# Fitting a helical minibinder to a galactosamine-specific IIA protein

How does a small protein grip a surface that is partly greasy and partly polar? Our target, the galactosamine-specific IIA component of a Lactobacillus PTS system, offers a mostly helical site where methionines and isoleucines lie among asparagines, glutamates and a lysine. A binder has to cover the nonpolar groups while compensating any polar group it takes away from water.

The target sequence: MAEKELILISHGKMAEGVKASAELIMGEQEHVHTVCLLPSEGPDDFKKKFEDQISGMNIDDVTVFADLMGGTPANVVSRLIMGGQKIHLISGMNLPLVIEWLNSQMSGAESDYVTAGKAGIVDVTEMLANMKK

The starting binder, 85 residues long: SLTLKEMEAQLKEIVKEYPDNIEIRRPFEYFAFYYEMSKKLAAALAAIDDDDPDYETMAKNVAELRHMARIFYNRVLHTVRKLQQ

Folding the sequences together gives this model.
Amino acid sequence: MAEKELILISHGKMAEGVKASAELIMGEQEHVHTVCLLPSEGPDDFKKKFEDQISGMNIDDVTVFADLMGGTPANVVSRLIMGGQKIHLISGMNLPLVIEWLNSQMSGAESDYVTAGKAGIVDVTEMLANMKK
Amino acid sequence: SLTLKEMEAQLKEIVKEYPDNIEIRRPFEYFAFYYEMSKKLAAALAAIDDDDPDYETMAKNVAELRHMARIFYNRVLHTVRKLQQ
């Protein structure tokens, strides 16, 4: 069975930072990759880097988490999807979302990533106050 | 399927077997945090009526804490399986 792959994409090096944080917590992650839009780059530069990254992968096994819906990274990948690539793209990535993907690979369980990513944003101040009830 | 209490008992035995493995101890520490917080919040939730304006939020937070605990339980088991290969 072909390996599942996760590609993190972002404006600037956010994707690299999220990967590094995930690895600190969850250990080294061979199947998590990053493609960053650098300040000097435009859509064509990003597209070439992204296509190079997925070269040799089974596209049905590729999941992409983008920083921001409507930004250049997400829009480049969205255009590939509209052109027929069967990439699974989710935007608004956070560390809980990446951890959820990693857990799904470790456990073999399917996950609702959008629900999990949203659930990982918690008002901790409120939660702590509620524990005193 | 295991309860969080059963998971905790299993993880405590695993930590004893691999006392110096950071890839076991760190996720165990995360498991312990989430499980303990889930118990505290669940106790607070049990003390209020289900029409309290905070009820739904507290219930969602309990569920998220338990979900995170299970993730780190899985993370420990993943390391153990690799060590036993």

Every structure and effect here comes from a computed assessment of the interface, and none is measured. Each variant is made from, and compared with, the best design so far, which we call the parent. Swaps are always in the binder.

## 1. Met58 to Tyr

We begin in helix 3 with Met58 to Tyr, and predicted affinity decreases. The methionine lies against target Asn130 and Lys133. Tyrosine adds a hydrogen bond to Asn130 but lets go of Lys133, and binder Asp52 loses its salt bridge to that lysine. The rigid ring may disturb its surroundings more than a hydrogen bond can repay. We keep methionine.

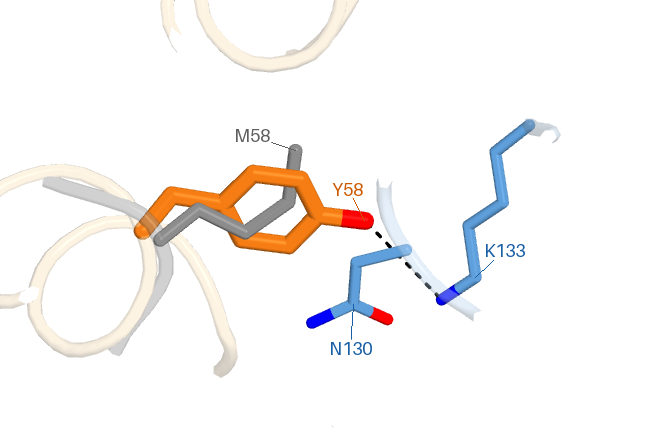
Met58 to Tyr beside target Asn130 and Lys133, with the old side chain gray, the new one orange and target residues blue. Here and below, any dashes link polar atoms that lie close in one sampled model; the discussion ignores those that don't recur across predictions.

## 2. Arg75 to Tyr

With Arg75 to Tyr, farther along helix 3, the modelled interface improves. Both side chains hydrogen-bond to the backbone of target Met26 and rest against target Met26 and Met106, so the contacts alone don't explain the gain. Perhaps arginine's broad guanidinium group is an awkward fit between two methionines. This variant becomes the parent.

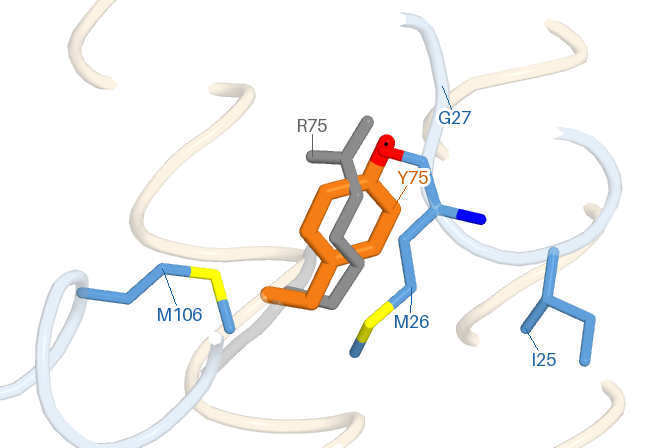
Arg75 to Tyr, with target Ile25, Met26, Gly27 and Met106.

## 3. Phe72 to Leu

Phe72 to Leu, a turn earlier on that helix, is computed to be unfavorable. The phenyl ring presses on target Ile25, which leucine only grazes. New contacts elsewhere, with target Leu24 and Ile99, do not make up the difference. Both side chains are hydrophobic, so reach and shape are the likely issue.

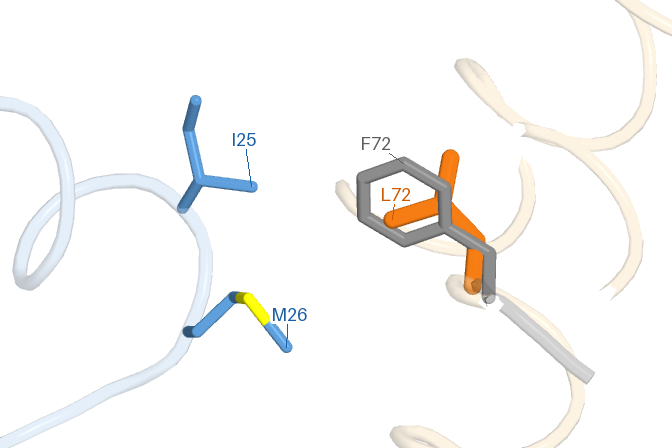
Phe72 to Leu near target Ile25 and Met26.

## 4. Ile71 to Val and Phe72 to Ile

Now we combine Ile71 to Val with Phe72 to Ile, and the modelled interface deteriorates sharply. Valine, one carbon shorter, still meets target Asn103 but loses target Ile99. Next door in helix 3, the new isoleucine hardly reaches target Ile25. Withdrawing from two nonpolar residues at once plausibly explains the large loss, though we cannot apportion it between the swaps.

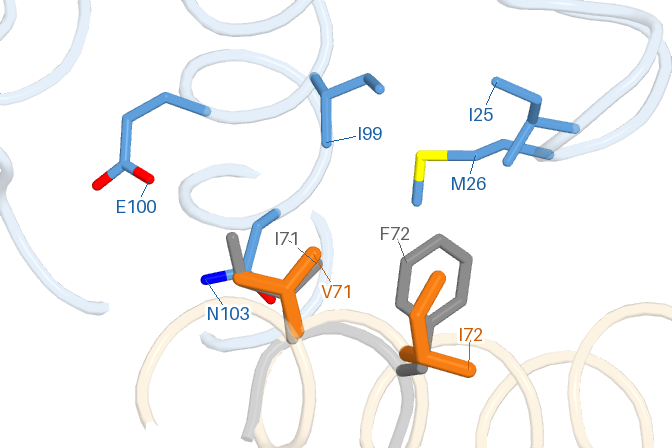
Ile71 to Val and Phe72 to Ile, with target Ile25, Met26, Ile99, Glu100 and Asn103.

## 5. Asp54 to Ala

Asp54 to Ala, early in helix 3, leaves predicted affinity about the same. Aspartate touches target Asn130 and forms a salt bridge with target Lys133, but it also sits near the like charge of target Glu126. Alanine removes attraction and repulsion together, and the two may cancel. The parent keeps aspartate.

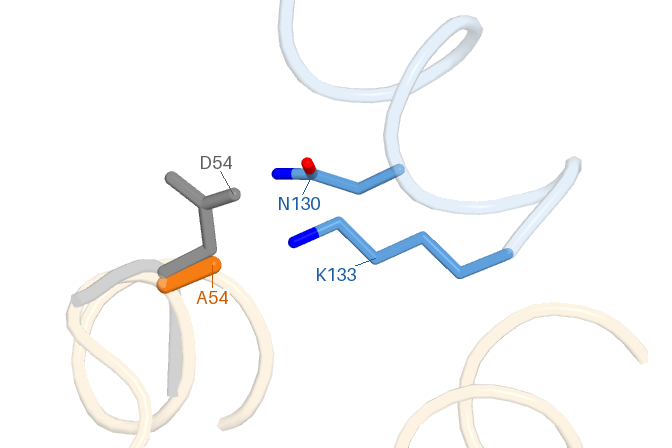
Asp54 to Ala beside target Asn130 and Lys133.

## 6. Tyr75 to Ala

When we swap Tyr75 to Ala, predicted affinity decreases. Alanine still touches target Met106, but both the backbone hydrogen bond and the packing at target Met26 disappear. This position seems to need a side chain long enough to span the two methionines, so tyrosine stays.

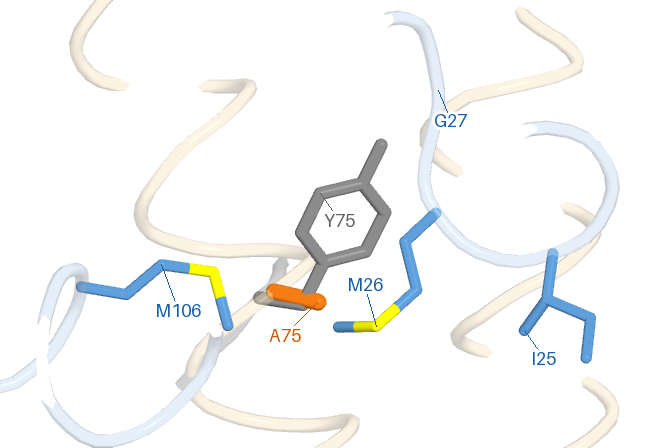
Tyr75 to Ala, with target Ile25, Met26, Gly27 and Met106.

## 7. Tyr30 to Thr and Met58 to Arg

The pairing of Tyr30 to Thr with Met58 to Arg is computed to be unfavorable. In helix 2, threonine gives up tyrosine's faint contact with target Ile25. Arginine at 58 behaves as tyrosine did there: it hydrogen-bonds to target Asn130 and leaves target Lys133, whose salt bridge with binder Asp52 again breaks. A positive charge near that lysine could be the trouble, but either swap may contribute.

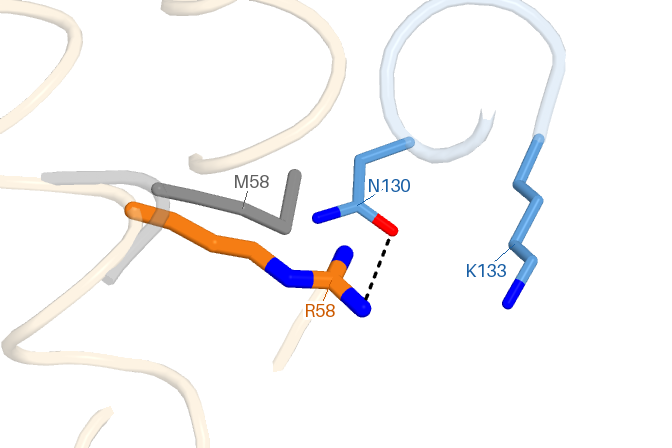
Met58 to Arg beside target Asn130 and Lys133.

## 8. His67 to Arg and Tyr75 to Ala

With His67 to Arg and Tyr75 to Ala together, the modelled interface deteriorates. Midway along helix 3, arginine turns histidine's hydrogen bond with target Glu100 into a salt bridge. Alanine, meanwhile, loses hold of target Met26. The alanine swap was unfavorable alone, so it probably accounts for this result, and the new charge pair does not rescue it.

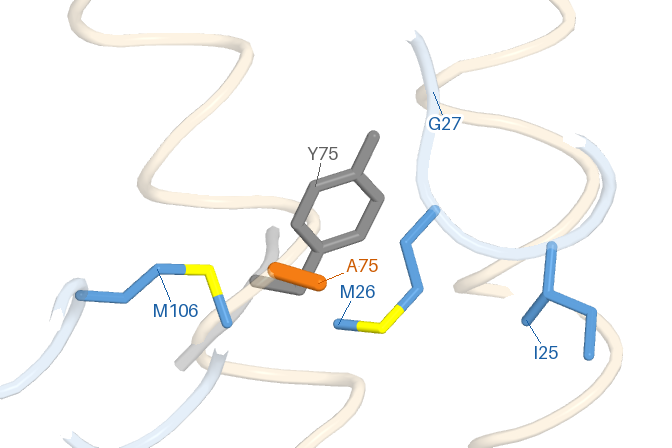
Tyr75 to Ala, shown among target Ile25, Met26, Gly27 and Met106.

## 9. Tyr75 to Lys

Predicted affinity is essentially unchanged by Tyr75 to Lys. Lysine preserves the hydrogen bond to the backbone of target Met26 and lies along target Met26 and Met106. So an aromatic ring is not required, and positive charge alone cannot explain arginine's poorer showing. A nonpolar stretch ending in a compact hydrogen-bond donor may be what fits. We carry on with tyrosine.

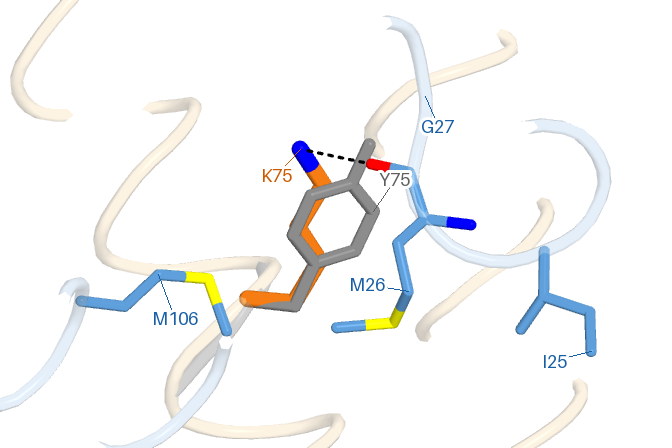
Tyr75 to Lys, with target Ile25, Met26, Gly27 and Met106.

## 10. Lys40 to Arg and Glu64 to Tyr

We make Lys40 to Arg along with Glu64 to Tyr, and predicted affinity increases. Position 40, in helix 2, has no lasting target contact with either side chain. In helix 3, glutamate touches only target Ala119, whereas tyrosine extends across target Ala119, Gly120 and Val122.

Small residues such as alanine and glycine leave a shallow surface that a flat ring can cover, with no charge to strip of water. That makes tyrosine the likelier source of the gain, although no variant isolates it. Both swaps pass into the new parent.

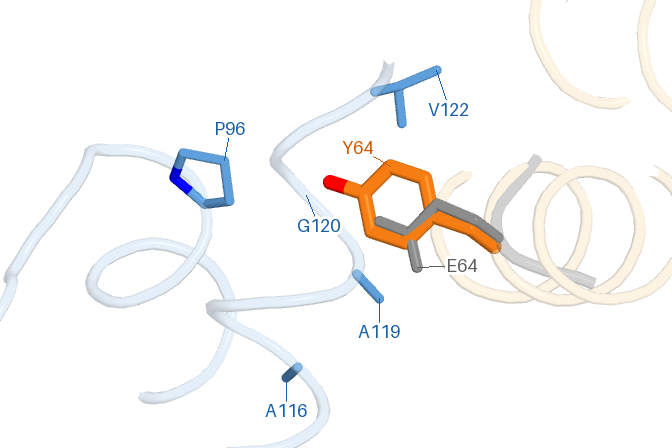
Glu64 to Tyr, with target Pro96, Ala116, Ala119, Gly120 and Val122.

## 11. Tyr30 to Phe

After Tyr30 to Phe, the modelled interface holds steady. In this parent the tyrosine sits against target Ile25, and phenylalanine does likewise. The ring apparently supplies that contact, with little help from the hydroxyl. The swap is not carried forward.

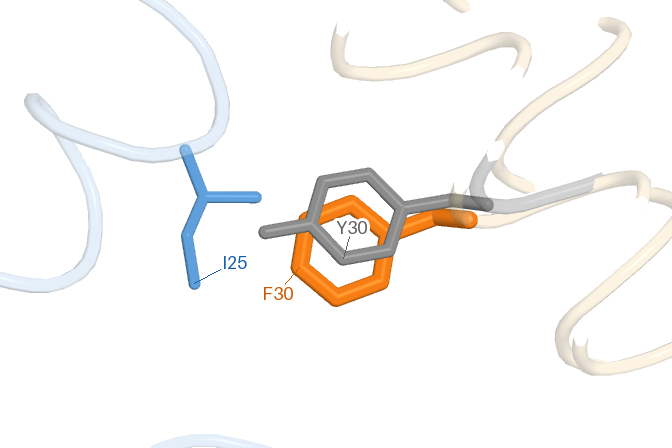
Tyr30 to Phe beside target Ile25.

## 12. Val80 to Glu

Val80 to Glu, late in helix 3, is computed to be unfavorable. Neither residue makes a persistent contact with the target, so the interface offers no explanation. One possibility is that a charge in place of a nonpolar group unsettles the packing of the binder's own helices.

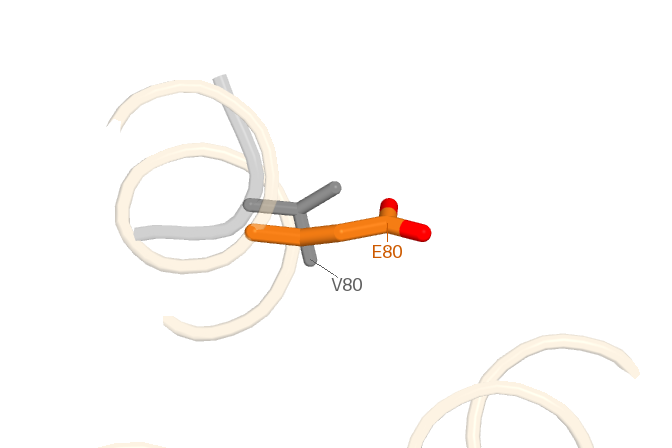
Val80 to Glu, with no target residue near enough to draw.

## 13. Asp54 to Ala and Arg66 to Gln

Combining Asp54 to Ala with Arg66 to Gln makes little difference to predicted affinity. Alanine again sheds both the salt bridge to target Lys133 and the repulsion from target Glu126. Position 66, also in helix 3, stays out of regular contact with the target either way. Both swaps appear tolerated, and the parent stands.

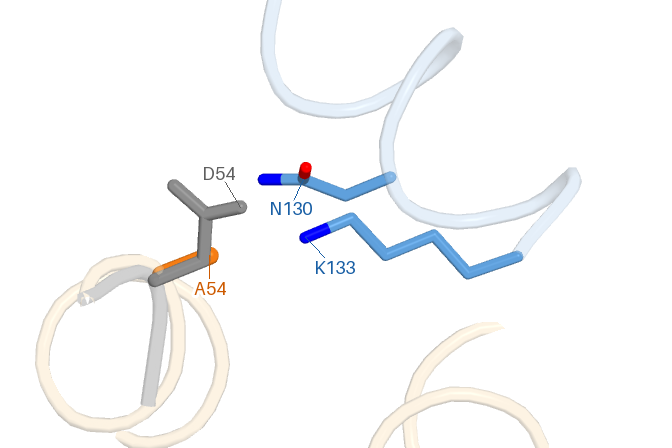
Asp54 to Ala, shown with target Asn130 and Lys133.

## 14. Leu41 to Tyr

With Leu41 to Tyr in helix 2, the modelled interface deteriorates. Both residues meet target Met127, Asn130 and Met131, but the neighbors shift. Binder Arg40 picks up target Met131, while binder Asp54 slips off target Asn130 and binder Met58 off target Lys133. Similar losses were tolerated before, so they are an incomplete explanation. The larger, more polar ring may simply fit this methionine-rich patch less well.

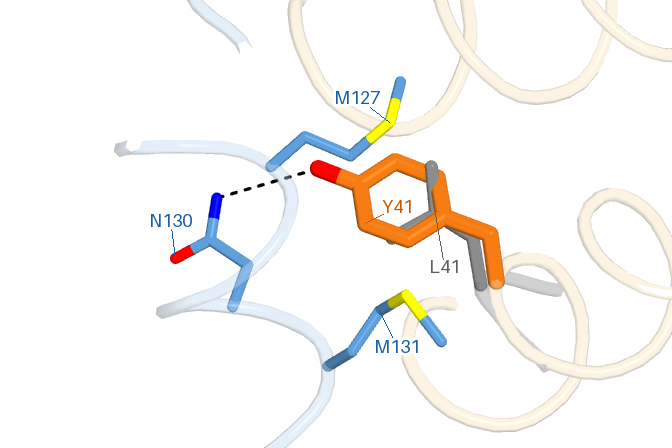
Leu41 to Tyr, with target Met127, Asn130 and Met131.

## 15. Asp54 to Ala

Asp54 to Ala, now alone on the current parent, is computed to be roughly neutral. Alanine only brushes target Asn130 and Lys133, and binder Leu41 and Met58 also loosen their contact with that pair. A salt bridge in a model, then, need not bring a net benefit, especially with a like charge nearby. Aspartate remains.

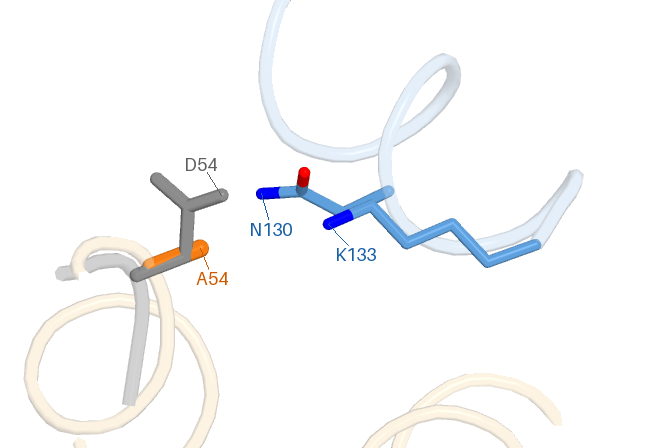
Asp54 to Ala next to target Asn130 and Lys133.

## 16. Tyr34 to Phe and His67 to Arg

Tyr34 to Phe and His67 to Arg together leave predicted affinity about where it was. Neither ring at 34, in helix 2, consistently touches the target. Arginine at 67 again replaces a hydrogen bond to target Glu100 with a salt bridge. The cost of desolvating and ordering that long side chain may offset the attraction. Neither swap is kept.

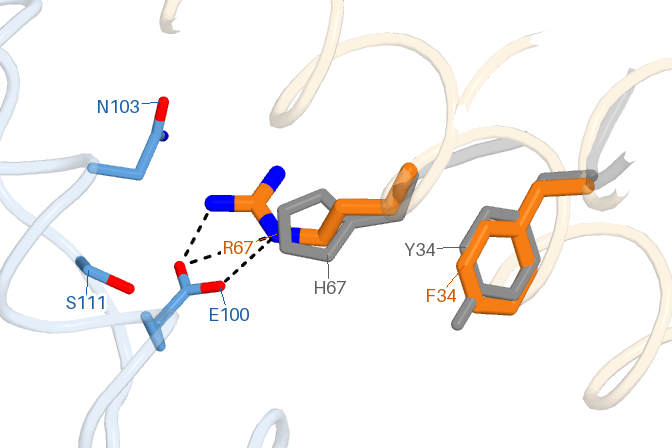
His67 to Arg and Tyr34 to Phe, with target Glu100, Asn103 and Ser111.

## 17. Met58 to Arg and Tyr64 to His

For Met58 to Arg with Tyr64 to His, predicted affinity decreases. Arginine trades contact with target Lys133 for a hydrogen bond to target Asn130, and binder Asp52 loses its salt bridge. The smaller histidine ring covers target Ala119 and Gly120 but falls short of Val122. Either change could be costly, and this variant cannot separate them.

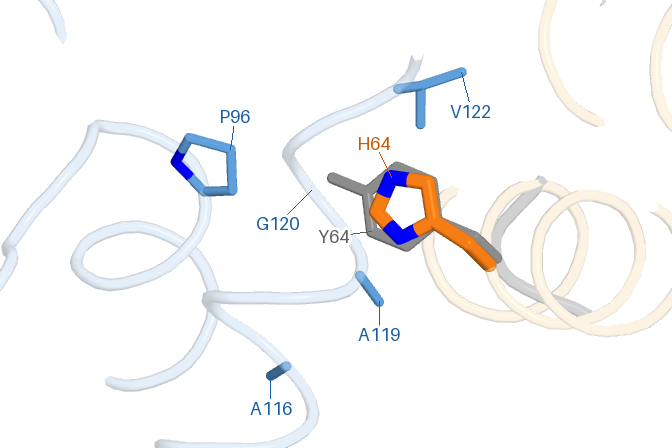
Tyr64 to His, with target Pro96, Ala116, Ala119, Gly120 and Val122.

## What this target wants from a binder

The best design is variant 10, which carries Lys40 to Arg, Glu64 to Tyr and Arg75 to Tyr. Its modelled interface is greatly improved over the start and is predicted with confidence.

Its sequence: SLTLKEMEAQLKEIVKEYPDNIEIRRPFEYFAFYYEMSKRLAAALAAIDDDDPDYETMAKNVAYLRHMARIFYNYVLHTVRKLQQ

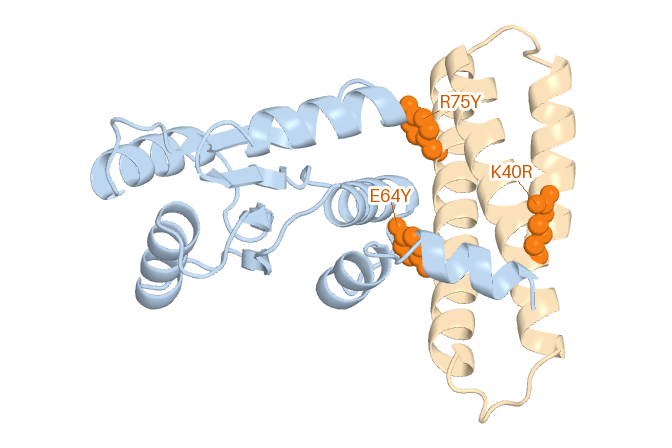
The whole final complex, with the target pale blue, the binder pale orange and side chains that differ from the start as orange spheres.

The predictions favor a binder whose helix 3 carries most of the interface, with side chains long enough to cover the target's nonpolar patches. That means phenylalanine at 72 against target Ile25 and, on the evidence of paired swaps, isoleucine at 71 against target Ile99 and tyrosine at 64 across target Ala119, Gly120 and Val122. At 75, they favor tyrosine or lysine, spanning target Met26 and Met106 and donating a hydrogen bond to the Met26 backbone.

Near the target's C-terminus, from Met127 to Lys133, they favor moderately sized nonpolar residues: leucine at binder position 41 and methionine at 58, with the salt bridge from binder Asp52 intact. Binder position 54 accepts aspartate or alanine, 30 accepts tyrosine or phenylalanine, and a salt bridge from 67 shows no advantage over a hydrogen bond.

The computed results argue against trimming binder positions 72 and 75, putting tyrosine at 41 or 58, and probably placing arginine at 58. They also disfavor glutamate at 80, even though that position lies away from the target.